The target is the putative BTB/POZ domain-containing protein At2g40440, from Brassicaceae.

Target sequence: MATETNKELFVGGFAKILKEQRQVDVRLKAGDSGDEGASTSAHKLVLSARSEVFKKMLESDEIKASAQLETITLCEMKHEELEAFIEFIYSDGSMLSAKEKQHVRSLYIAGDKYEIPHLRDLCRIELISSLKSSNALDILELAQIPFDKALHDSAFFFFFFFFFG

Starting binder: GYDVRDVRVKPFRDDDGRRMAAVPGRVPIEDGILPIIIIFRADRRGRYRPAKVFTNPVNPSNSDNRPRFYAIAREVAAQIEPILNAQ

Every structure here, and every gain, loss or tie, is a computational estimate rather than a measurement.

What happens when the starting binder, our first parent, takes K10R, G25L and I39V? Its Lys10 hydrogen-bonds to the backbone of target Phe163 and lies against Phe163 and Phe164. Gly25 grazes target Phe160, and Ile39 meets target Leu137.

Result: The trio is predicted to be harmless, but brings no gain and is not kept. Arg10 holds only its contact with the target's Phe163, Leu25 stays peripheral, and the shorter Val39 no longer reaches Leu137. These contacts seem to tolerate some loosening.

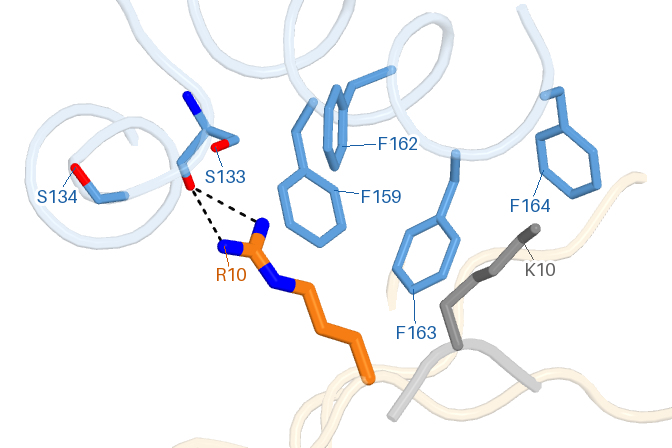
K10R near target Phe163 and Phe164, with the old side chain gray, the new one orange and target residues blue. Throughout, dashed lines are the polar contacts of just the one model drawn; a bond that most other predictions lack is treated as absent in the text.

How do F12V, P24K and I39W fare? Binder Phe12 and Ile39 both touch target Leu137, while Pro24, on the second strand, rests against target Phe160 and Phe164.

Result: This candidate is a far poorer predicted binder, with no reliable placement on the target. Shrinking one neighbor of Leu137 while enlarging another may spoil the fit, though no single substitution can be blamed.

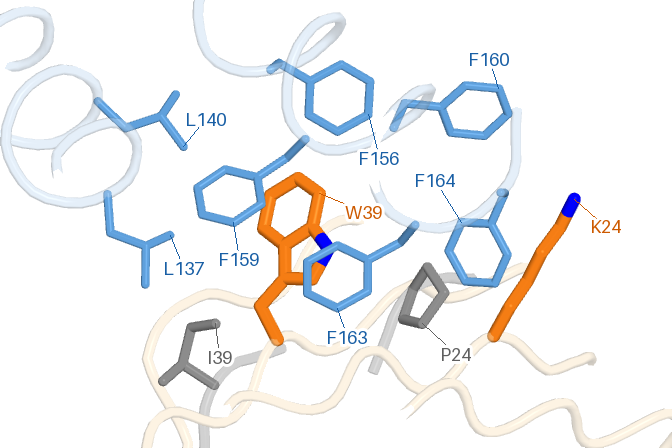
I39W and P24K with target Leu137, Phe160 and Phe164.

What about V23W, I37V and K52F? Binder Val23 only brushes target Phe164, Ile37 sits among target Phe156, Phe159 and Phe160, and Lys52 forms a salt bridge with target Glu141.

Result: The calculation strongly disfavors the set and cannot settle on a bound arrangement. Valine offers the aromatic cluster less surface, and phenylalanine cannot pair with a charge, so either could contribute.

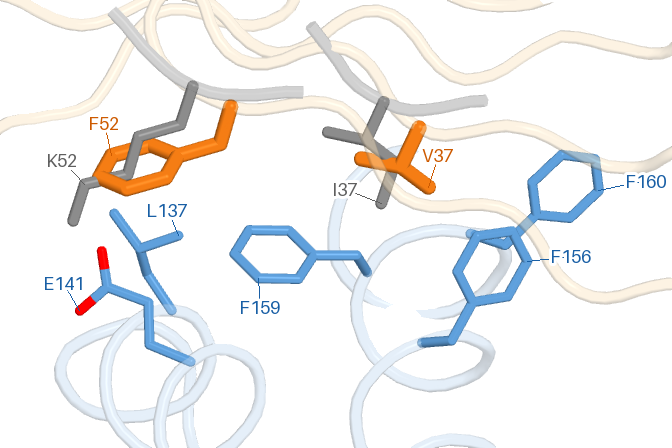
I37V and K52F with target Glu141, Phe156, Phe159 and Phe160.

What do K52D, F54Y and T55P do to the binder's fourth strand? Lys52 pairs with target Glu141, Phe54 contacts target Leu140, Glu141, Gln144 and Phe156, and the backbone of Thr55 hydrogen-bonds to target His152.

Result: Together they are predicted to be very harmful, leaving the complex uncertain. Aspartate would put like charges side by side, and proline, which lacks a backbone NH, could distort the strand.

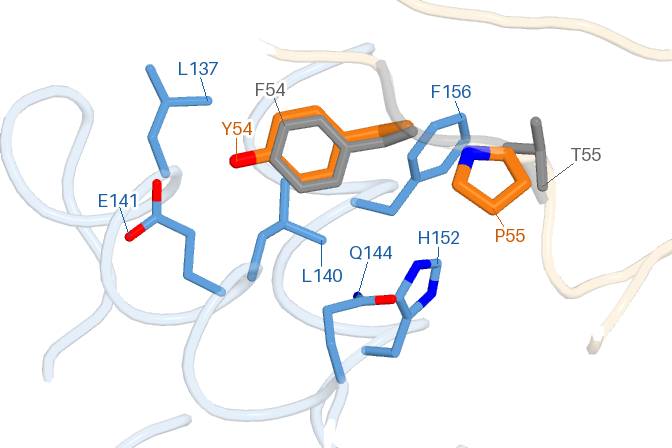
F54Y and T55P with target Leu140, Glu141, His152 and Phe156.

How does the binder respond to I39F, F54I and R66W? Ile39 touches target Leu137, Phe54 lies between target Leu140 and Phe156, and Arg66, on the helix, leans on target Phe147.

Result: Predicted binding falls sharply, and no dependable complex emerges. Losing the ring at binder position 54 is one plausible cause, and crowding from the two new aromatics is another.

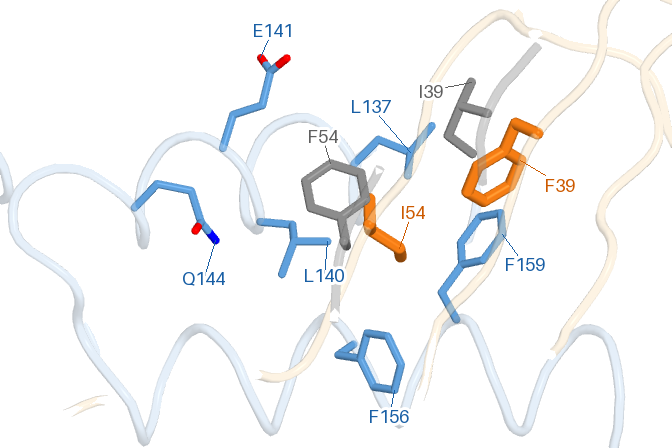
F54I and I39F with target Leu137, Leu140 and Phe156.

Where do A22I, I36A and P60I lead? Binder Ala22 sits against target Phe159, Ile36 skims target Phe156 and Phe160, and the loop residue Pro60 touches target Lys149.

Result: The candidate is heavily disfavored by the calculation, and its position on the target is unresolved. Isoleucine may be too bulky at 22, or the other substitutions may unsettle the binder's own fold.

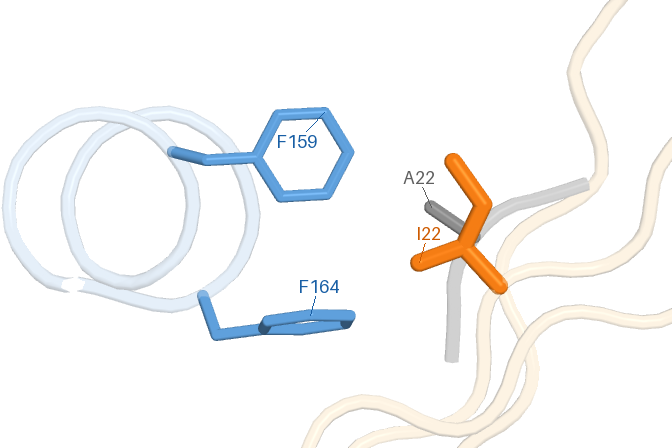
A22I with target Phe159 and Phe164.

What comes of F12G, F54W and N56G? Binder Phe12 covers target Leu137, Phe54 occupies the patch around target Leu140, and Asn56 lies against target Phe156 and Phe157.

Result: This is a much poorer predicted binder, again without a trustworthy docking. The glycines remove contacting side chains and tend to weaken strands, so tryptophan cannot be judged separately.

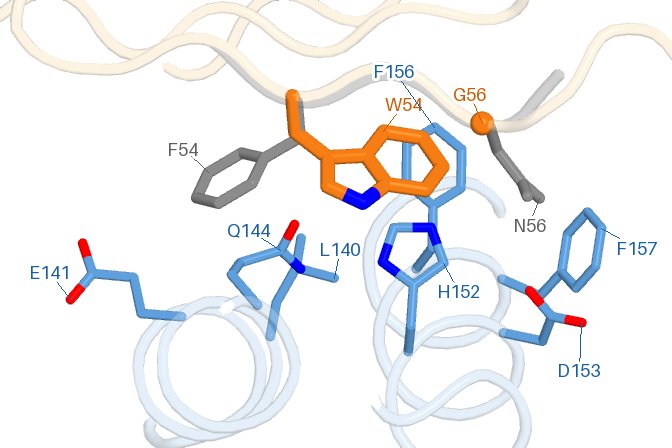
F54W and N56G near target Leu140, Phe156 and Phe157, with the candidate laid onto the parent's pose.

What if P24K, F54Y and P67A come together? Binder Pro24 touches target Phe160 and Phe164, and Phe54 touches target Leu140, Glu141, Gln144 and Phe156. Pro67, in the helix, has no lasting target contact.

Result: The calculation strongly favors this candidate, which becomes the parent. Lys24 keeps both aromatic neighbors and hydrogen-bonds to the backbone of target Phe160. Tyr54 keeps the old contacts, reaches target Leu137 and hydrogen-bonds to Glu141. Ala67 stays off the interface. Elsewhere, binder Arg8 now meets target Phe164, and binder Phe12 and Ala22 meet target Phe163.

The new hydrogen bonds may help, as may removing prolines from a strand and a helix, but the credit cannot be divided. P24K and F54Y each appeared in a heavily disfavored candidate earlier, so a poor group result need not condemn every member.

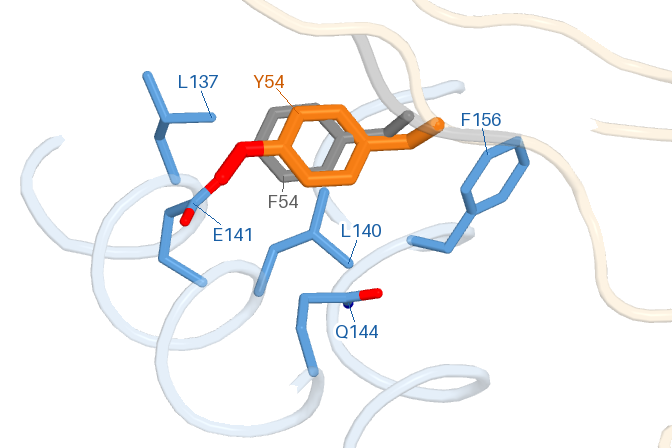
F54Y with target Leu137, Leu140, Glu141, Gln144 and Phe156.

What does P35L do alone? Pro35, on the binder's third strand, contacts target Phe156 and Phe160.

Result: The substitution is predicted to be helpful and is carried into a new parent. Leu35 touches the same rings, probably fitting them better while giving the strand a normal backbone. Binder Lys52 also regains its salt bridge with target Glu141, and binder Asn56 hydrogen-bonds to target Asp153.

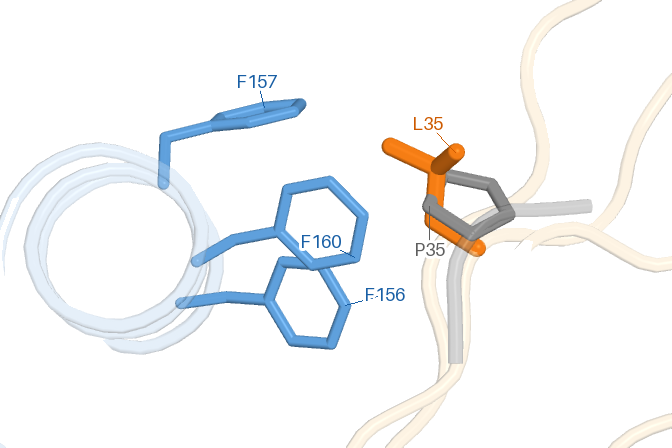
P35L with target Phe156, Phe157 and Phe160.

Does E81A matter? Glu81 is in the binder's helix and makes no steady contact with the target.

Result: The calculation is indifferent, and the parent stays. Ala81 is also clear of the target, and alanine suits a helix, which probably explains the tie.

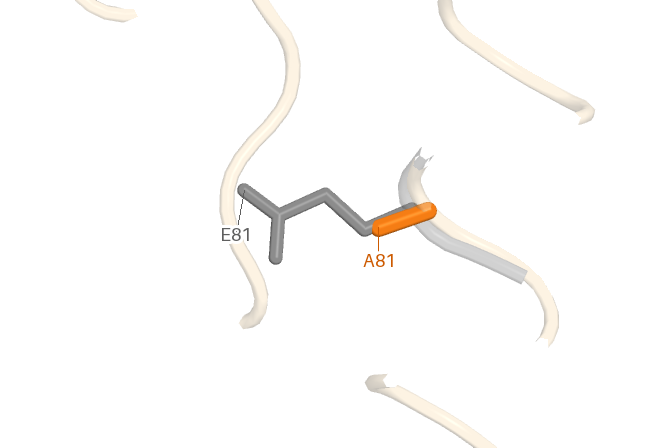
E81A, with no target residue close enough to draw.

How do F12L, K24V and Y54V compare with the parent? Binder Phe12 touches target Leu137 and Phe163. Lys24 and Tyr54 combine nonpolar contacts with hydrogen bonds to target Phe160 and Glu141, respectively.

Result: The candidate is a poorer predicted binder. Leu12 hardly reaches target Leu137, Val24 lies among the phenylalanines without a hydrogen bond, and Val54 retains only target Leu140 and Phe156. Binder Arg8 and Lys10 also lose their hydrogen bonds to the target backbone. The smaller side chains seem to leave the interface underfilled.

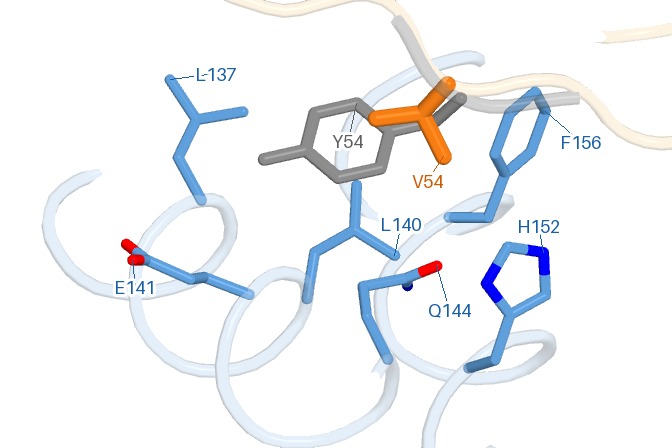
Y54V with target Leu137, Leu140, Glu141, Gln144 and Phe156.

What is the effect of I29L? Ile29, on the binder's second strand, does not consistently touch the target.

Result: It is predicted to be harmless, with no gain to carry forward. Leu29 is similar in size and likewise off the interface, so little would be expected to change.

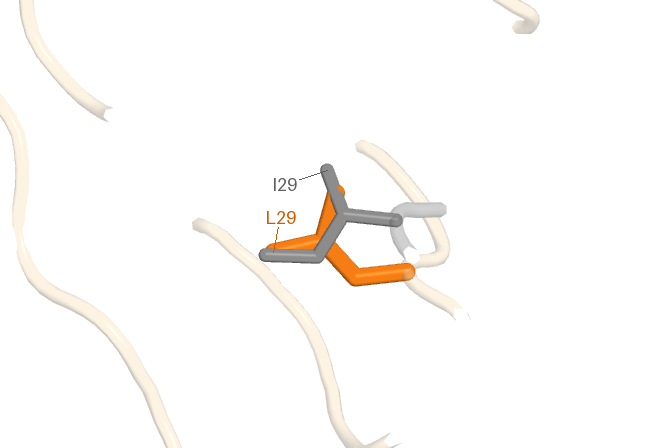
I29L, with no target residue within drawing range.

What follows from V9L, A22Y and I36L? Binder Val9 and Ile36 make only glancing contacts, while Ala22 is tucked against target Phe159, Phe163 and Phe164.

Result: The set is predicted to be very harmful, and the binder shifts on the target. Tyr22 reaches target Leu137 but gives up Phe164, Leu9 loses touch, and Leu36 remains marginal. Binder Arg8 and Lys10 lose their hydrogen bonds to the target backbone, and Phe12 leaves Leu137. A large residue at 22 may wedge the surfaces apart, which would also fit the A22I candidate.

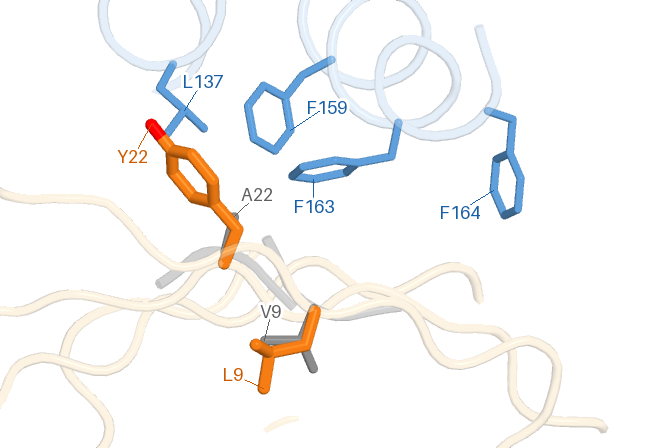
A22Y and V9L with target Leu137, Phe159, Phe163 and Phe164.

What about K24W, L35D and T55I? Binder Lys24 hydrogen-bonds to the backbone of target Phe160, Leu35 contacts target Phe156 and Phe160, and Thr55 bonds through its backbone to target His152.

Result: The calculation disfavors these by a wide margin. Trp24 stays against target Phe160 and Phe164 without the hydrogen bond, Asp35 retains only Phe156, and Ile55 preserves the backbone bond. Binder Ile37 loses target Phe160, and binder Lys10 and Ala22 lose their bond and contact, respectively, with target Phe163. A charge pressed against nonpolar rings is a likely cost, though it is not tested alone.

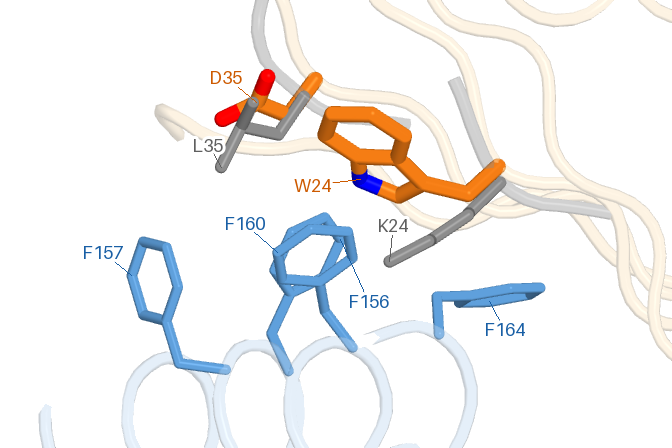
K24W and L35D with target Phe156, Phe160 and Phe164.

How do R8E, R26E and Y54F play out? Binder Arg8 hydrogen-bonds to the backbone of target Phe164, Arg26 lies against target Phe160, and Tyr54 hydrogen-bonds to target Glu141.

Result: The combination is predicted to be neutral and is not adopted. Glu8 still touches target Phe164, Glu26 just brushes Phe160, and Phe54 covers the same patch as tyrosine. Both hydrogen bonds disappear at no evident cost, suggesting that the ring at 54 matters more than its hydroxyl.

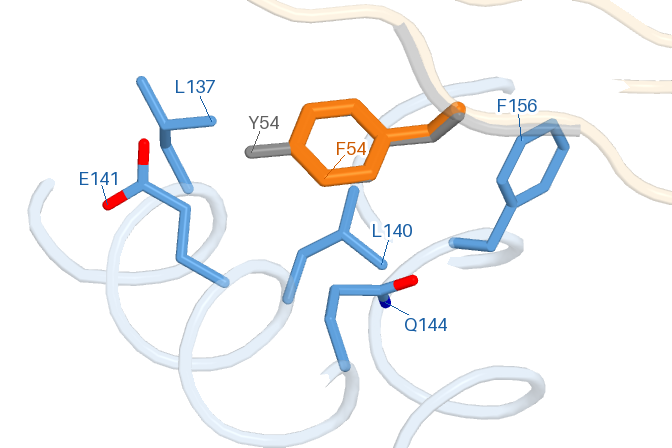
Y54F with target Leu137, Leu140, Glu141, Gln144 and Phe156.

Does R26M change anything? Arg26, on the binder's second strand, rests on target Phe160.

Result: Predicted binding is about the same, so the parent stands. Met26 makes the same contact, and with glutamate also tolerated, this position appears undemanding.

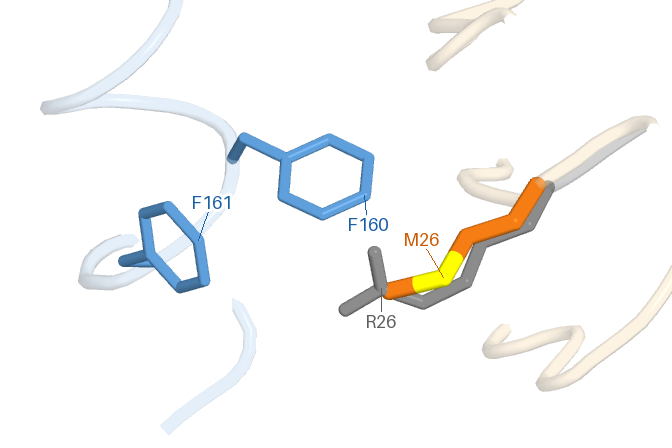
R26M with target Phe160 and Phe161.

What does Y54I do by itself? Binder Tyr54 spans target Leu137, Leu140, Gln144 and Phe156 and hydrogen-bonds to Glu141.

Result: The substitution is predicted to be harmful. Like valine, Ile54 holds only target Leu140 and Phe156. Since phenylalanine is tolerated, the loss probably reflects the missing reach and flat surface of a ring.

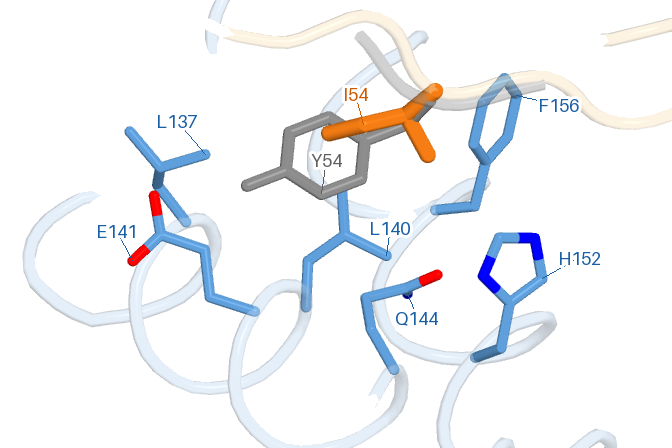
Y54I with target Leu137, Leu140, Glu141, Gln144 and Phe156.

And K10R on its own? Binder Lys10 hydrogen-bonds to the backbone of target Phe163 and lies along Phe163 and Phe164.

Result: The calculation finds it harmless but no better, and the parent is unchanged. Arg10 reproduces these interactions, although binder Arg8 slips off the target's Phe164 ring. Either long, basic side chain seems to serve.

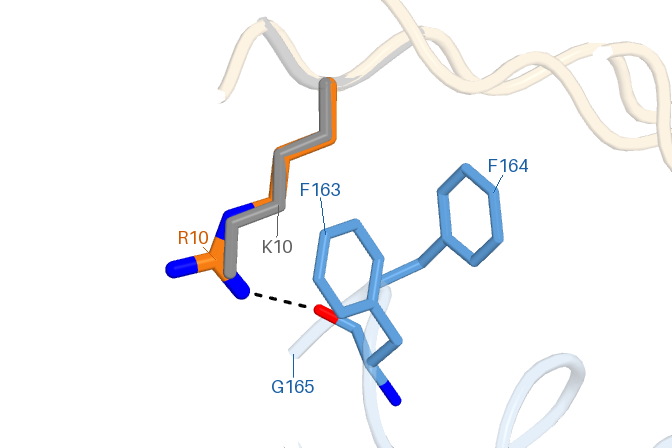
K10R with target Phe163, Phe164 and Gly165.

The best design carries P24K, P35L, F54Y and P67A. It has a confidently modelled interface and is a far better predicted binder than the start.

Final binder: GYDVRDVRVKPFRDDDGRRMAAVKGRVPIEDGILLIIIIFRADRRGRYRPAKVYTNPVNPSNSDNRARFYAIAREVAAQIEPILNAQ

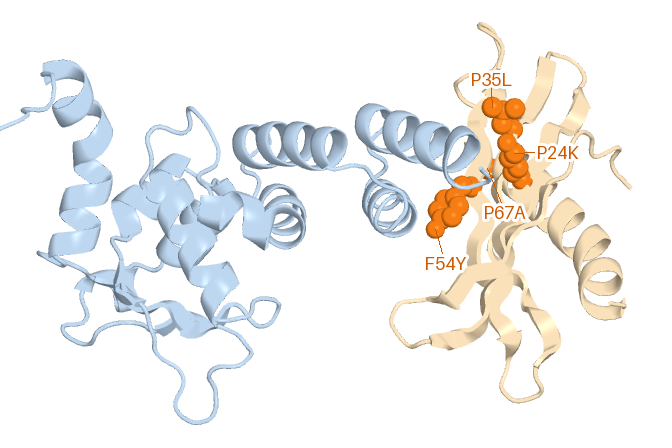
The final complex, with the target pale blue, the binder pale orange and the side chains that differ from the start as orange spheres.

For this target, the predictions favor a sheet that covers the aromatic stretch from Phe156 to Phe164 and the neighboring Leu137 and Leu140. The clearest preferences in the binder are for leucine over proline at 35 and for an aromatic ring, tyrosine or phenylalanine, at 54. The best model fills out this nonpolar face with binder Phe12, Ile37, Ile39 and a small Ala22. Polar contacts surround it: binder Lys10 and Lys24 bond to the target backbone, while Lys52, Thr55 and Asn56 engage target Glu141, His152 and Asp153, respectively. Binder positions 26, 29 and 81 look permissive.

The predictions argue against shorter aliphatic side chains at binder position 54. On weaker evidence from grouped substitutions, they also discourage bulk at 22, a small residue at 12, acidic residues at 35 or 52, and proline or glycine in the contacting strands.